The target is VapC, a bacterial ribonuclease that serves as the toxin in a toxin–antitoxin pair. The site is built mostly from helices, with aromatic and aliphatic side chains lying among charged ones, and the binder is a nanobody of 115 residues.

Target sequence: MIFDTDIFIWVQRGNTKAAALIDGTKDRFLSIQTYMELLQCAKDKQQLRLVKRFISDFRFSVLPLTENIGHRALVYVEEYGLSSGMRAGDAIIAATASENGMPLATGNAKHFKAVKELELKVFKP

Starting nanobody: QLQLVESGGGLVQAGGSMRLSCAASRNIILFAVGWHRQAPGKQRELVAKIAREFTELADSVKGRFTISRDNTKNTVYLQMNSLKVEDTAVYYCAAYLMGDLREYWGQGTQVTVSS

Predicted complex (target, then binder):
Amino acid sequence: MIFDTDIFIWVQRGNTKAAALIDGTKDRFLSIQTYMELLQCAKDKQQLRLVKRFISDFRFSVLPLTENIGHRALVYVEEYGLSSGMRAGDAIIAATASENGMPLATGNAKHFKAVKELELKVFKP
Amino acid sequence: QLQLVESGGGLVQAGGSMRLSCAASRNIILFAVGWHRQAPGKQRELVAKIAREFTELADSVKGRFTISRDNTKNTVYLQMNSLKVEDTAVYYCAAYLMGDLREYWGQGTQVTVSS
């Protein structure tokens, strides 16, 4: 399962449902886009190290950008950007999930629900 | 806010066993918890770490130490067997969660291994 950025933000806020969702998932993934967004939340080098340590210690796998992911993300922005409010970051996350054939866990389904090939696991905090 | 309290330290003869406890003030299921030690005049070193079911041990303690946790008691344990004089140090419990972007430390417990 690929986790959208907002799931990690709910963990940051101490949300027990977000924590239970991650803990109950065997194979944990995030896109490189989500990883960059989490690192950008860090205010100093210590916080940046803690983000990296959390991802490593809990055995998350970071899914890289590929040529196919980039192309698919561009298609998603063209097809869904105006109708869904999907931004480039969301498109990369959705394309990563689609290209890897994995469900996407998110609390913000409105950006992704139009993408027919994408399996959503909607998180309610 | 996470508080950590170490207990179980003391004096033990070489070859003996001892169990350290790190009691947390709240649920630690998504916290990574580590035991560190610092001998006099030496740098603090990681001894053991647990995150969920994943454990890591320093090479110097592999086969002798085991880390485990009891989530119902919010406690992490360090079981120390076949203790050596070189294991003499202050042992610190440390924990972190990405949500706080902070590292929490206990006050430490002294372990002294006599020959």

Residues are numbered sequentially along each chain, not by an antibody scheme. At the start, CDR1 meets the target around A19 and D23, CDR2 reaches from D23 to D57, F58 and R59, and CDR3 covers F8 and the helix running through L50, R53 and F54. Every structure here is predicted, and every effect on binding is computed from those models, not measured. Each variant is made from the running best and compared with it.

The first variant is K49→G in CDR2, where the lysine rests against the target's D57 and forms a salt bridge with it. Predicted affinity falls, and the starting design remains the running best. The model cannot place the glycine variant reliably, but losing the charge pair is a likely cause.

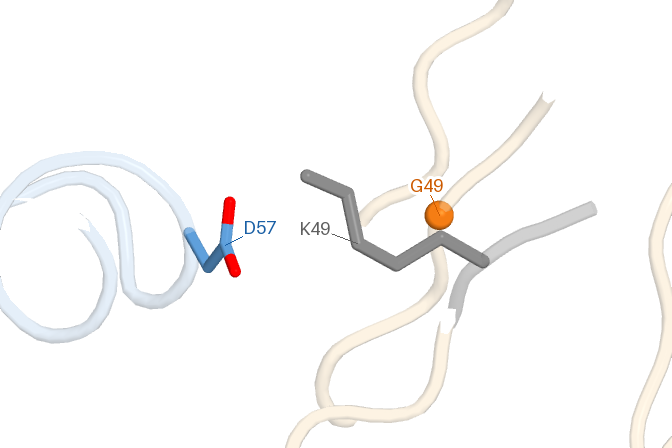
K49→G beside target D57, with the old side chain in gray, the new one in orange and the target in blue. Each close-up shows one of several predicted models, with close polar atoms joined by dashes; the text counts only contacts that most of the models share.

R52→S also lies in CDR2. The arginine touches target D23, R28 and F58, forms a salt bridge with D23 and hydrogen bonds to the backbone of D23 and T25, with its positive charge close to that of R28. The modelled interface improves, and S52 joins the running best. Serine hydrogen bonds to both D23 and R28 while staying against F58. A small, neutral hydroxyl probably suits this spot because it can engage neighbours of opposite charge without repelling either.

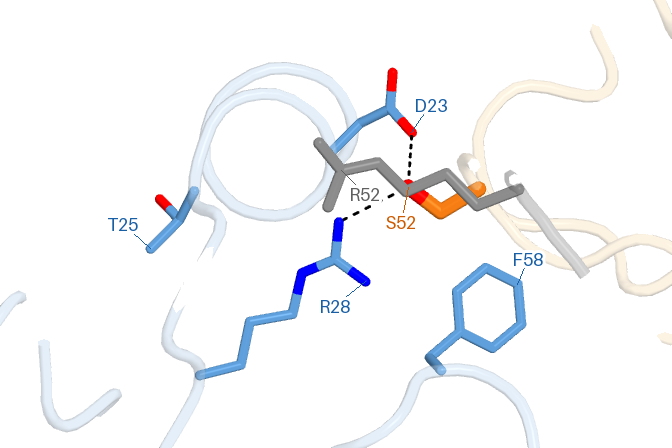
R52→S with target D23, T25, R28 and F58.

Next comes F54→G, at a CDR2 phenylalanine that lies against the target's F58 and R59. Predicted affinity falls sharply, so the phenylalanine stays. No dependable bound arrangement emerges for this variant. Glycine removes the ring and loosens the backbone, and either could unsettle the loop.

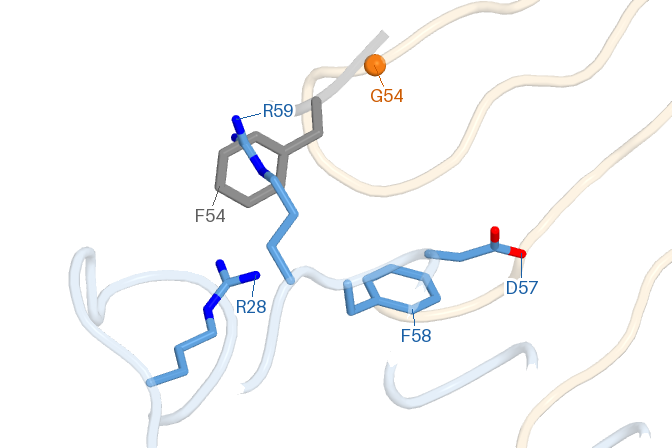
F54→G with target R28, D57, F58 and R59.

S52→Y replaces the serine that links target D23 and R28 and touches F58. The modelled interface deteriorates badly, and serine is retained. The predicted complex is too uncertain to show new contacts, though a rigid aromatic ring may simply be too bulky for the space.

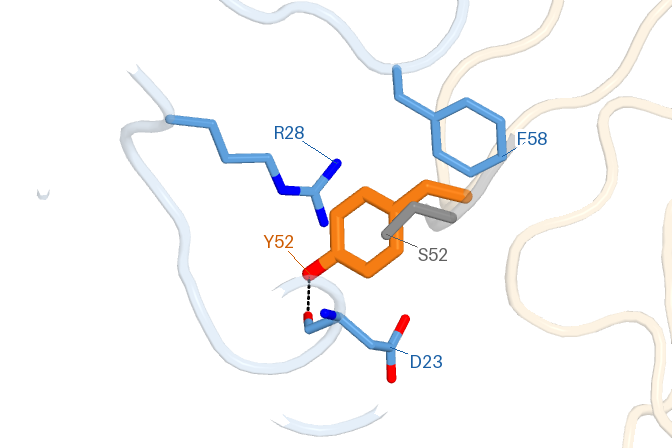
S52→Y with target D23, R28 and F58.

A51→S/F54→N changes two CDR2 residues. The alanine contacts target D57 and F58, and the phenylalanine contacts F58 and R59. Predicted affinity is about the same, and neither mutation is kept. S51 preserves the alanine's contacts, while N54 touches only R59. An aromatic ring thus seems dispensable at binder position 54, at least alongside S51, which suggests that glycine's trouble is its flexibility or its lack of any side chain.

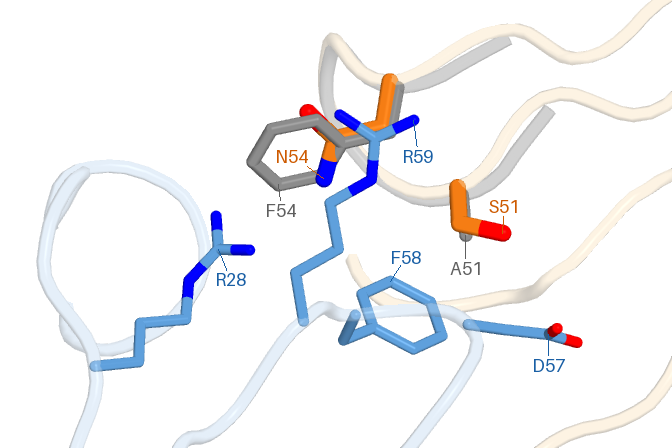
A51→S/F54→N with target R28, D57, F58 and R59.

In CDR3, Y96→F removes a hydroxyl group. The tyrosine lies on target L50, R53 and F54, hydrogen bonding to D57 and to the backbone of R53 and F54. The modelled interface holds steady, and the running best keeps its tyrosine. Phenylalanine covers the same residues without the hydrogen bonds. Elsewhere, binder E56 gains a salt bridge to target R59, and binder M98 leaves target F8. The ring's packing probably matters more than the hydroxyl.

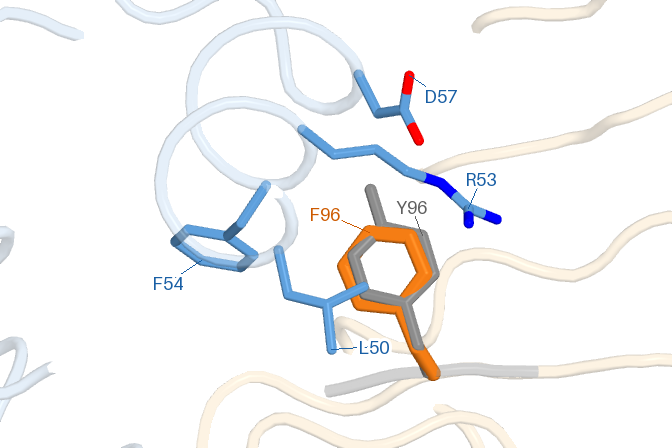
Y96→F with target L50, R53, F54 and D57.

A32→I enlarges a CDR1 alanine that touches target F58. There is little change in predicted affinity, so A32 stays. Isoleucine reaches target R53 and D57 as well as F58, but binder Y96 loses its packing on target F54 and its hydrogen bonds to D57 and the R53 backbone. The gains and losses may cancel.

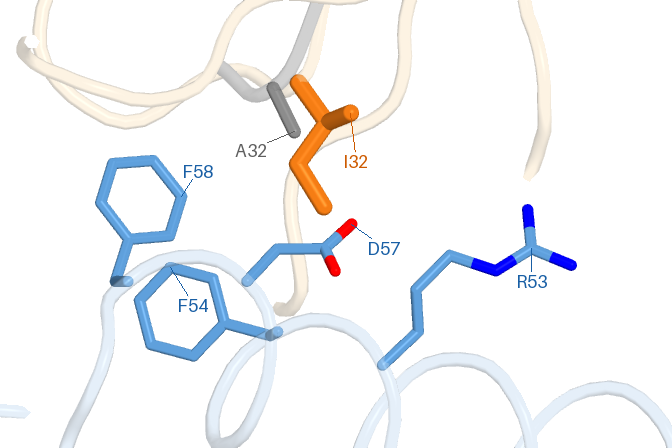
A32→I with target R53, F54, D57 and F58.

Also in CDR1, L30→D replaces a leucine nestled among target V11, A19, I22, F54 and F58. Predicted affinity falls, and the mutation is dropped. Aspartate keeps only the contact with A19. Binder I29 also loses target A19, and binder M98 loses target Q12 and V51. A carboxylate is costly to pull out of water, and this hydrophobic patch probably offers little in return.

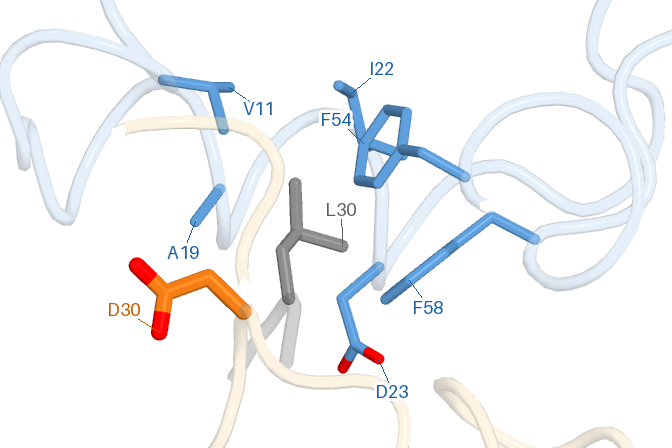
L30→D with target V11, A19, I22, D23, F54 and F58.

A51→Y/Y96→P alters both the alanine beside target D57 and F58 and the tyrosine that lies on target L50, R53 and F54 and bonds to D57. The result is a large deterioration in the modelled interface, and the running best stands. Y51 still contacts D57 and F58, but P96 only grazes L50 and R53, and binder M98 loses target F8. Exchanging a broad ring for a backbone-constraining proline is a plausible cause, although the added bulk at 51 could contribute.

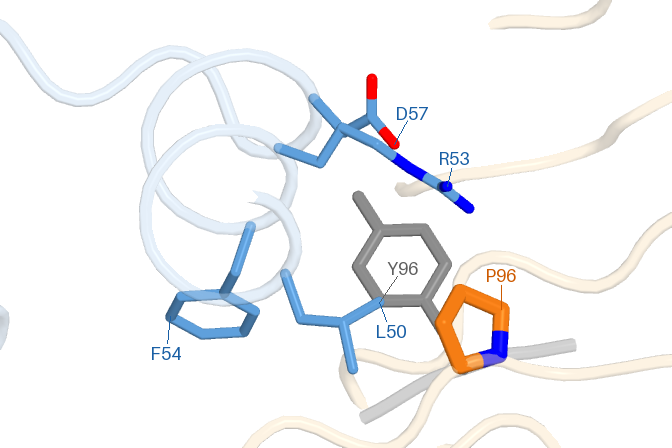
Y96→P with target L50, R53, F54 and D57.

R102→Y changes a CDR3 arginine that just brushes target L50. Predicted affinity hardly moves, and arginine is retained. Tyrosine makes the same glancing contact, so this position probably sits too near the rim for the swap to matter.

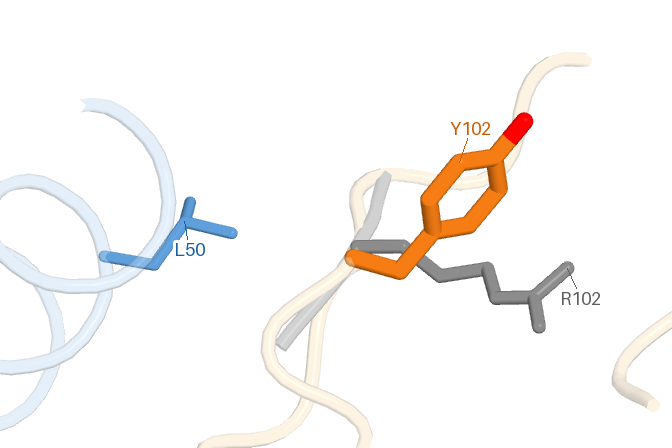
R102→Y with target L50.

A51→F/S52→F replaces adjacent CDR2 residues: the alanine against target D57 and F58, and the serine that bonds to D23 and R28 and also touches F58. Predicted affinity falls steeply, and both mutations are discarded. The model finds no convincing way to seat this variant. Crowding would agree with the result for tyrosine at 52, but the effects of the two rings cannot be separated.

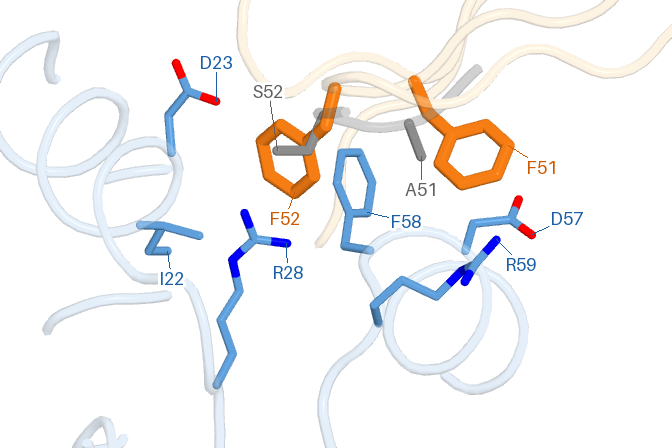
A51→F/S52→F with target I22, D23, R28, D57, F58 and R59.

Back in CDR3 comes M98→L/G99→R. The methionine contacts target F8, Q12, L38, V51 and F54, while the glycine scarcely reaches Q12. Predicted affinity rises, and both mutations enter the running best. L98 sits against F8, V11, Q12 and F54, and R99 lies along Q12 and G14. Elsewhere, binder L30 gains contact with target D23, binder L101 meets target V51, and binder E56 forms a salt bridge with target R59. Leucine may fill the hydrophobic patch with less flexibility to give up than methionine, and arginine may add useful surface, but neither can be credited alone.

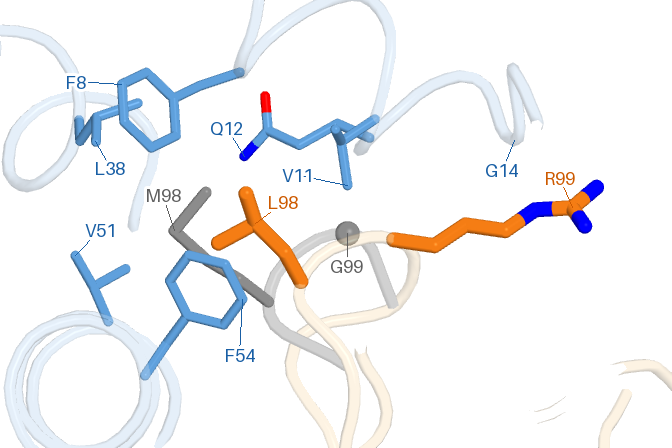
M98→L/G99→R with target F8, V11, Q12, G14, L38, V51 and F54.

F31→V/S52→I changes a CDR1 phenylalanine that skims target F58, along with the serine bridging target D23 and R28. The modelled interface is essentially unchanged, and the pair is not carried forward. V31 also skims F58, while I52 rests on D23 and F58 without serine's hydrogen bonds. Binder E53 loses its salt bridge to target R28, and packing is lost between binder L30 and target D23 and between binder K49 and target D57. In this pairing, position 52 seems able to trade hydrogen bonds for packing by a neutral side chain of moderate size.

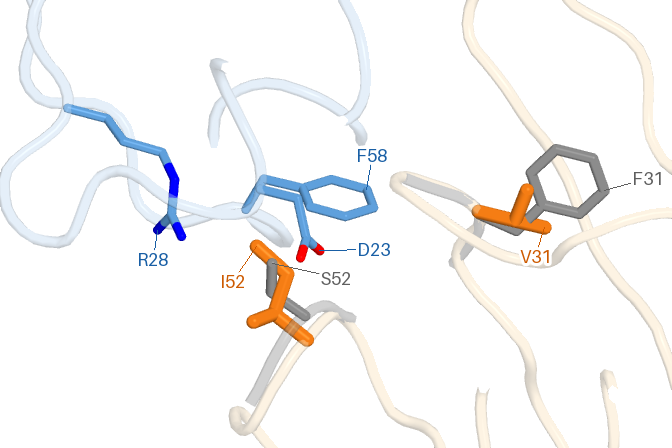
F31→V/S52→I with target D23, R28 and F58.

In L30→G/F31→Y, the original leucine contacts target V11, A19, I22, D23, F54 and F58, and its neighbour lightly touches F58. The modelled interface deteriorates, leaving the running best in place. G30 makes only faint contact with A19, F54 and F58, and Y31 stays at the edge of F58. Binder A32 loses target F58 and binder E53 loses its bridge to target R28, though binder L98 picks up target V51. The vacated hydrophobic patch is the likeliest explanation, in line with L30→D, but an effect of the tyrosine is not excluded.

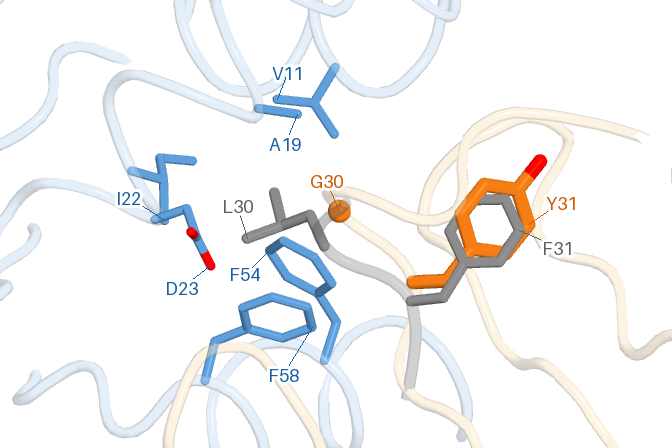
L30→G/F31→Y with target V11, A19, I22, D23, F54 and F58.

Y96→V/L98→N replaces the CDR3 tyrosine that meets target L50, R53, F54 and D57, and the leucine that meets F8, V11, Q12 and F54. A large fall in predicted affinity follows, and neither mutation is kept. V96 reaches only target L50, N98 reaches only target F54, and binder R99 loses target G14. With one side chain shortened and the other made polar, CDR3 probably leaves too much hydrophobic surface uncovered.

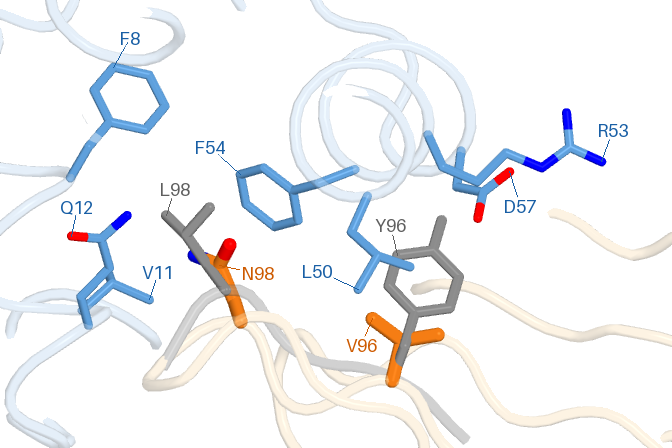
Y96→V/L98→N with target F8, V11, Q12, L50, R53, F54 and D57.

L57→Y concerns a CDR2 leucine with no consistent contact on the target. Predicted affinity stays level, and the leucine remains. Tyrosine does not engage the target either, which probably explains the indifference. Binder K49 stops packing against target D57, at no evident cost.

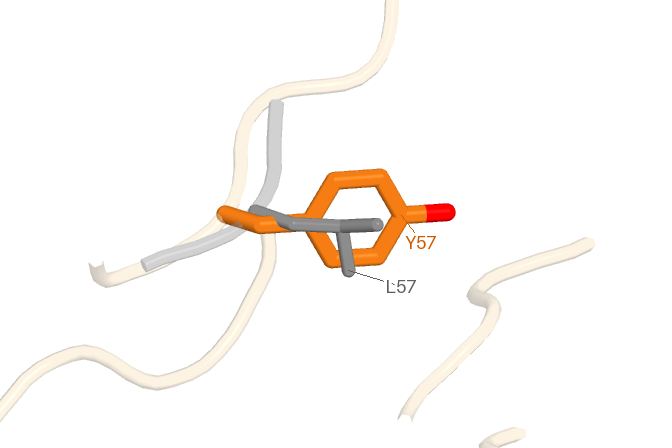
L57→Y, with no target residue near enough to be drawn.

L97→S concerns a CDR3 leucine that likewise makes no lasting contact with the target. The modelled interface improves, and this variant becomes the running best. Serine finds no stable target contact of its own, but binder Y96 gains a hydrogen bond to the backbone of target F54, while binder R99 loses target Q12. These shifts do not clearly explain the result. One possibility is that serine changes how the loop presents the flanking Y96 and L98.

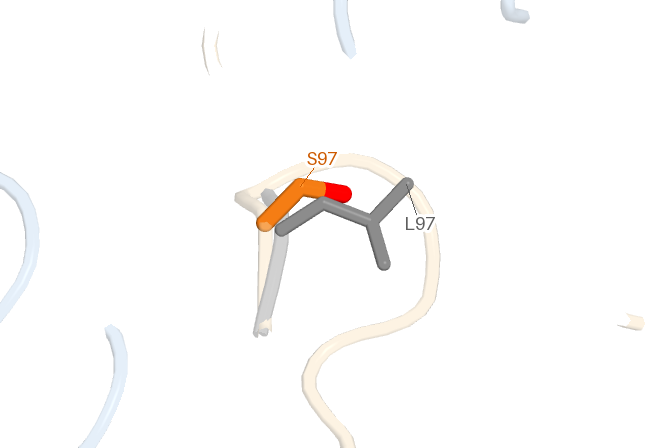
L97→S, with no target residue near enough to be drawn.

The best design overall carries R52→S/L97→S/M98→L/G99→R. Its interface is modelled with confidence, and its predicted affinity is far above that of the start.

Final nanobody: QLQLVESGGGLVQAGGSMRLSCAASRNIILFAVGWHRQAPGKQRELVAKIASEFTELADSVKGRFTISRDNTKNTVYLQMNSLKVEDTAVYYCAAYSLRDLREYWGQGTQVTVSS

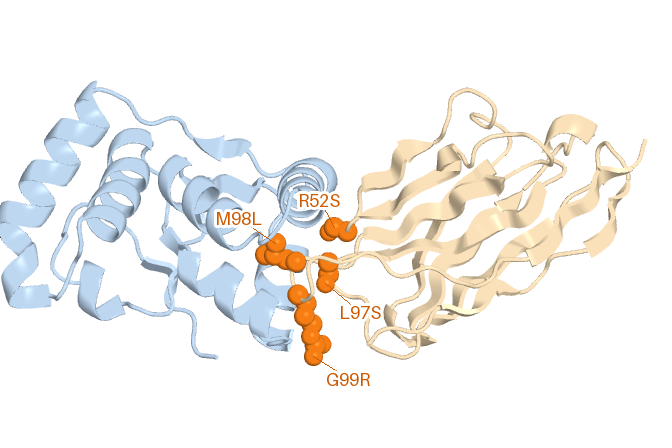
The whole final complex, with the target in pale blue, the binder in pale orange and the side chains that differ from the start as orange spheres.

For this target, the predictions favor hydrophobic cover over the surface around its F54 and F58. A leucine at binder position 30 fills the patch these share with target V11, A19 and I22. An aromatic ring at binder 96, tyrosine or phenylalanine, lies across target L50, R53 and F54. Leucine at binder 98, favored together with arginine at 99, extends the cover to target F8, Q12 and G14, and serine is preferred to leucine at 97 despite having no direct contact.

At the charged parts of the site, the predictions favor a lysine at binder 49 facing target D57, and a compact, neutral residue such as serine at binder 52, between target D23 and R28. Binder 54 appears to need a side chain against target R59, though not necessarily a ring. The final model also pairs binder E53, R69 and E103 with target R28, D23 and R53, respectively, although no variant mutates those binder positions.

The models argue against glycine at binder 49 or 54, aspartate at 30, and arginine or an aromatic ring at 52. On the evidence of paired mutations, they also disfavor stripping the side chain from 30, giving up the ring at 96 and making 98 polar.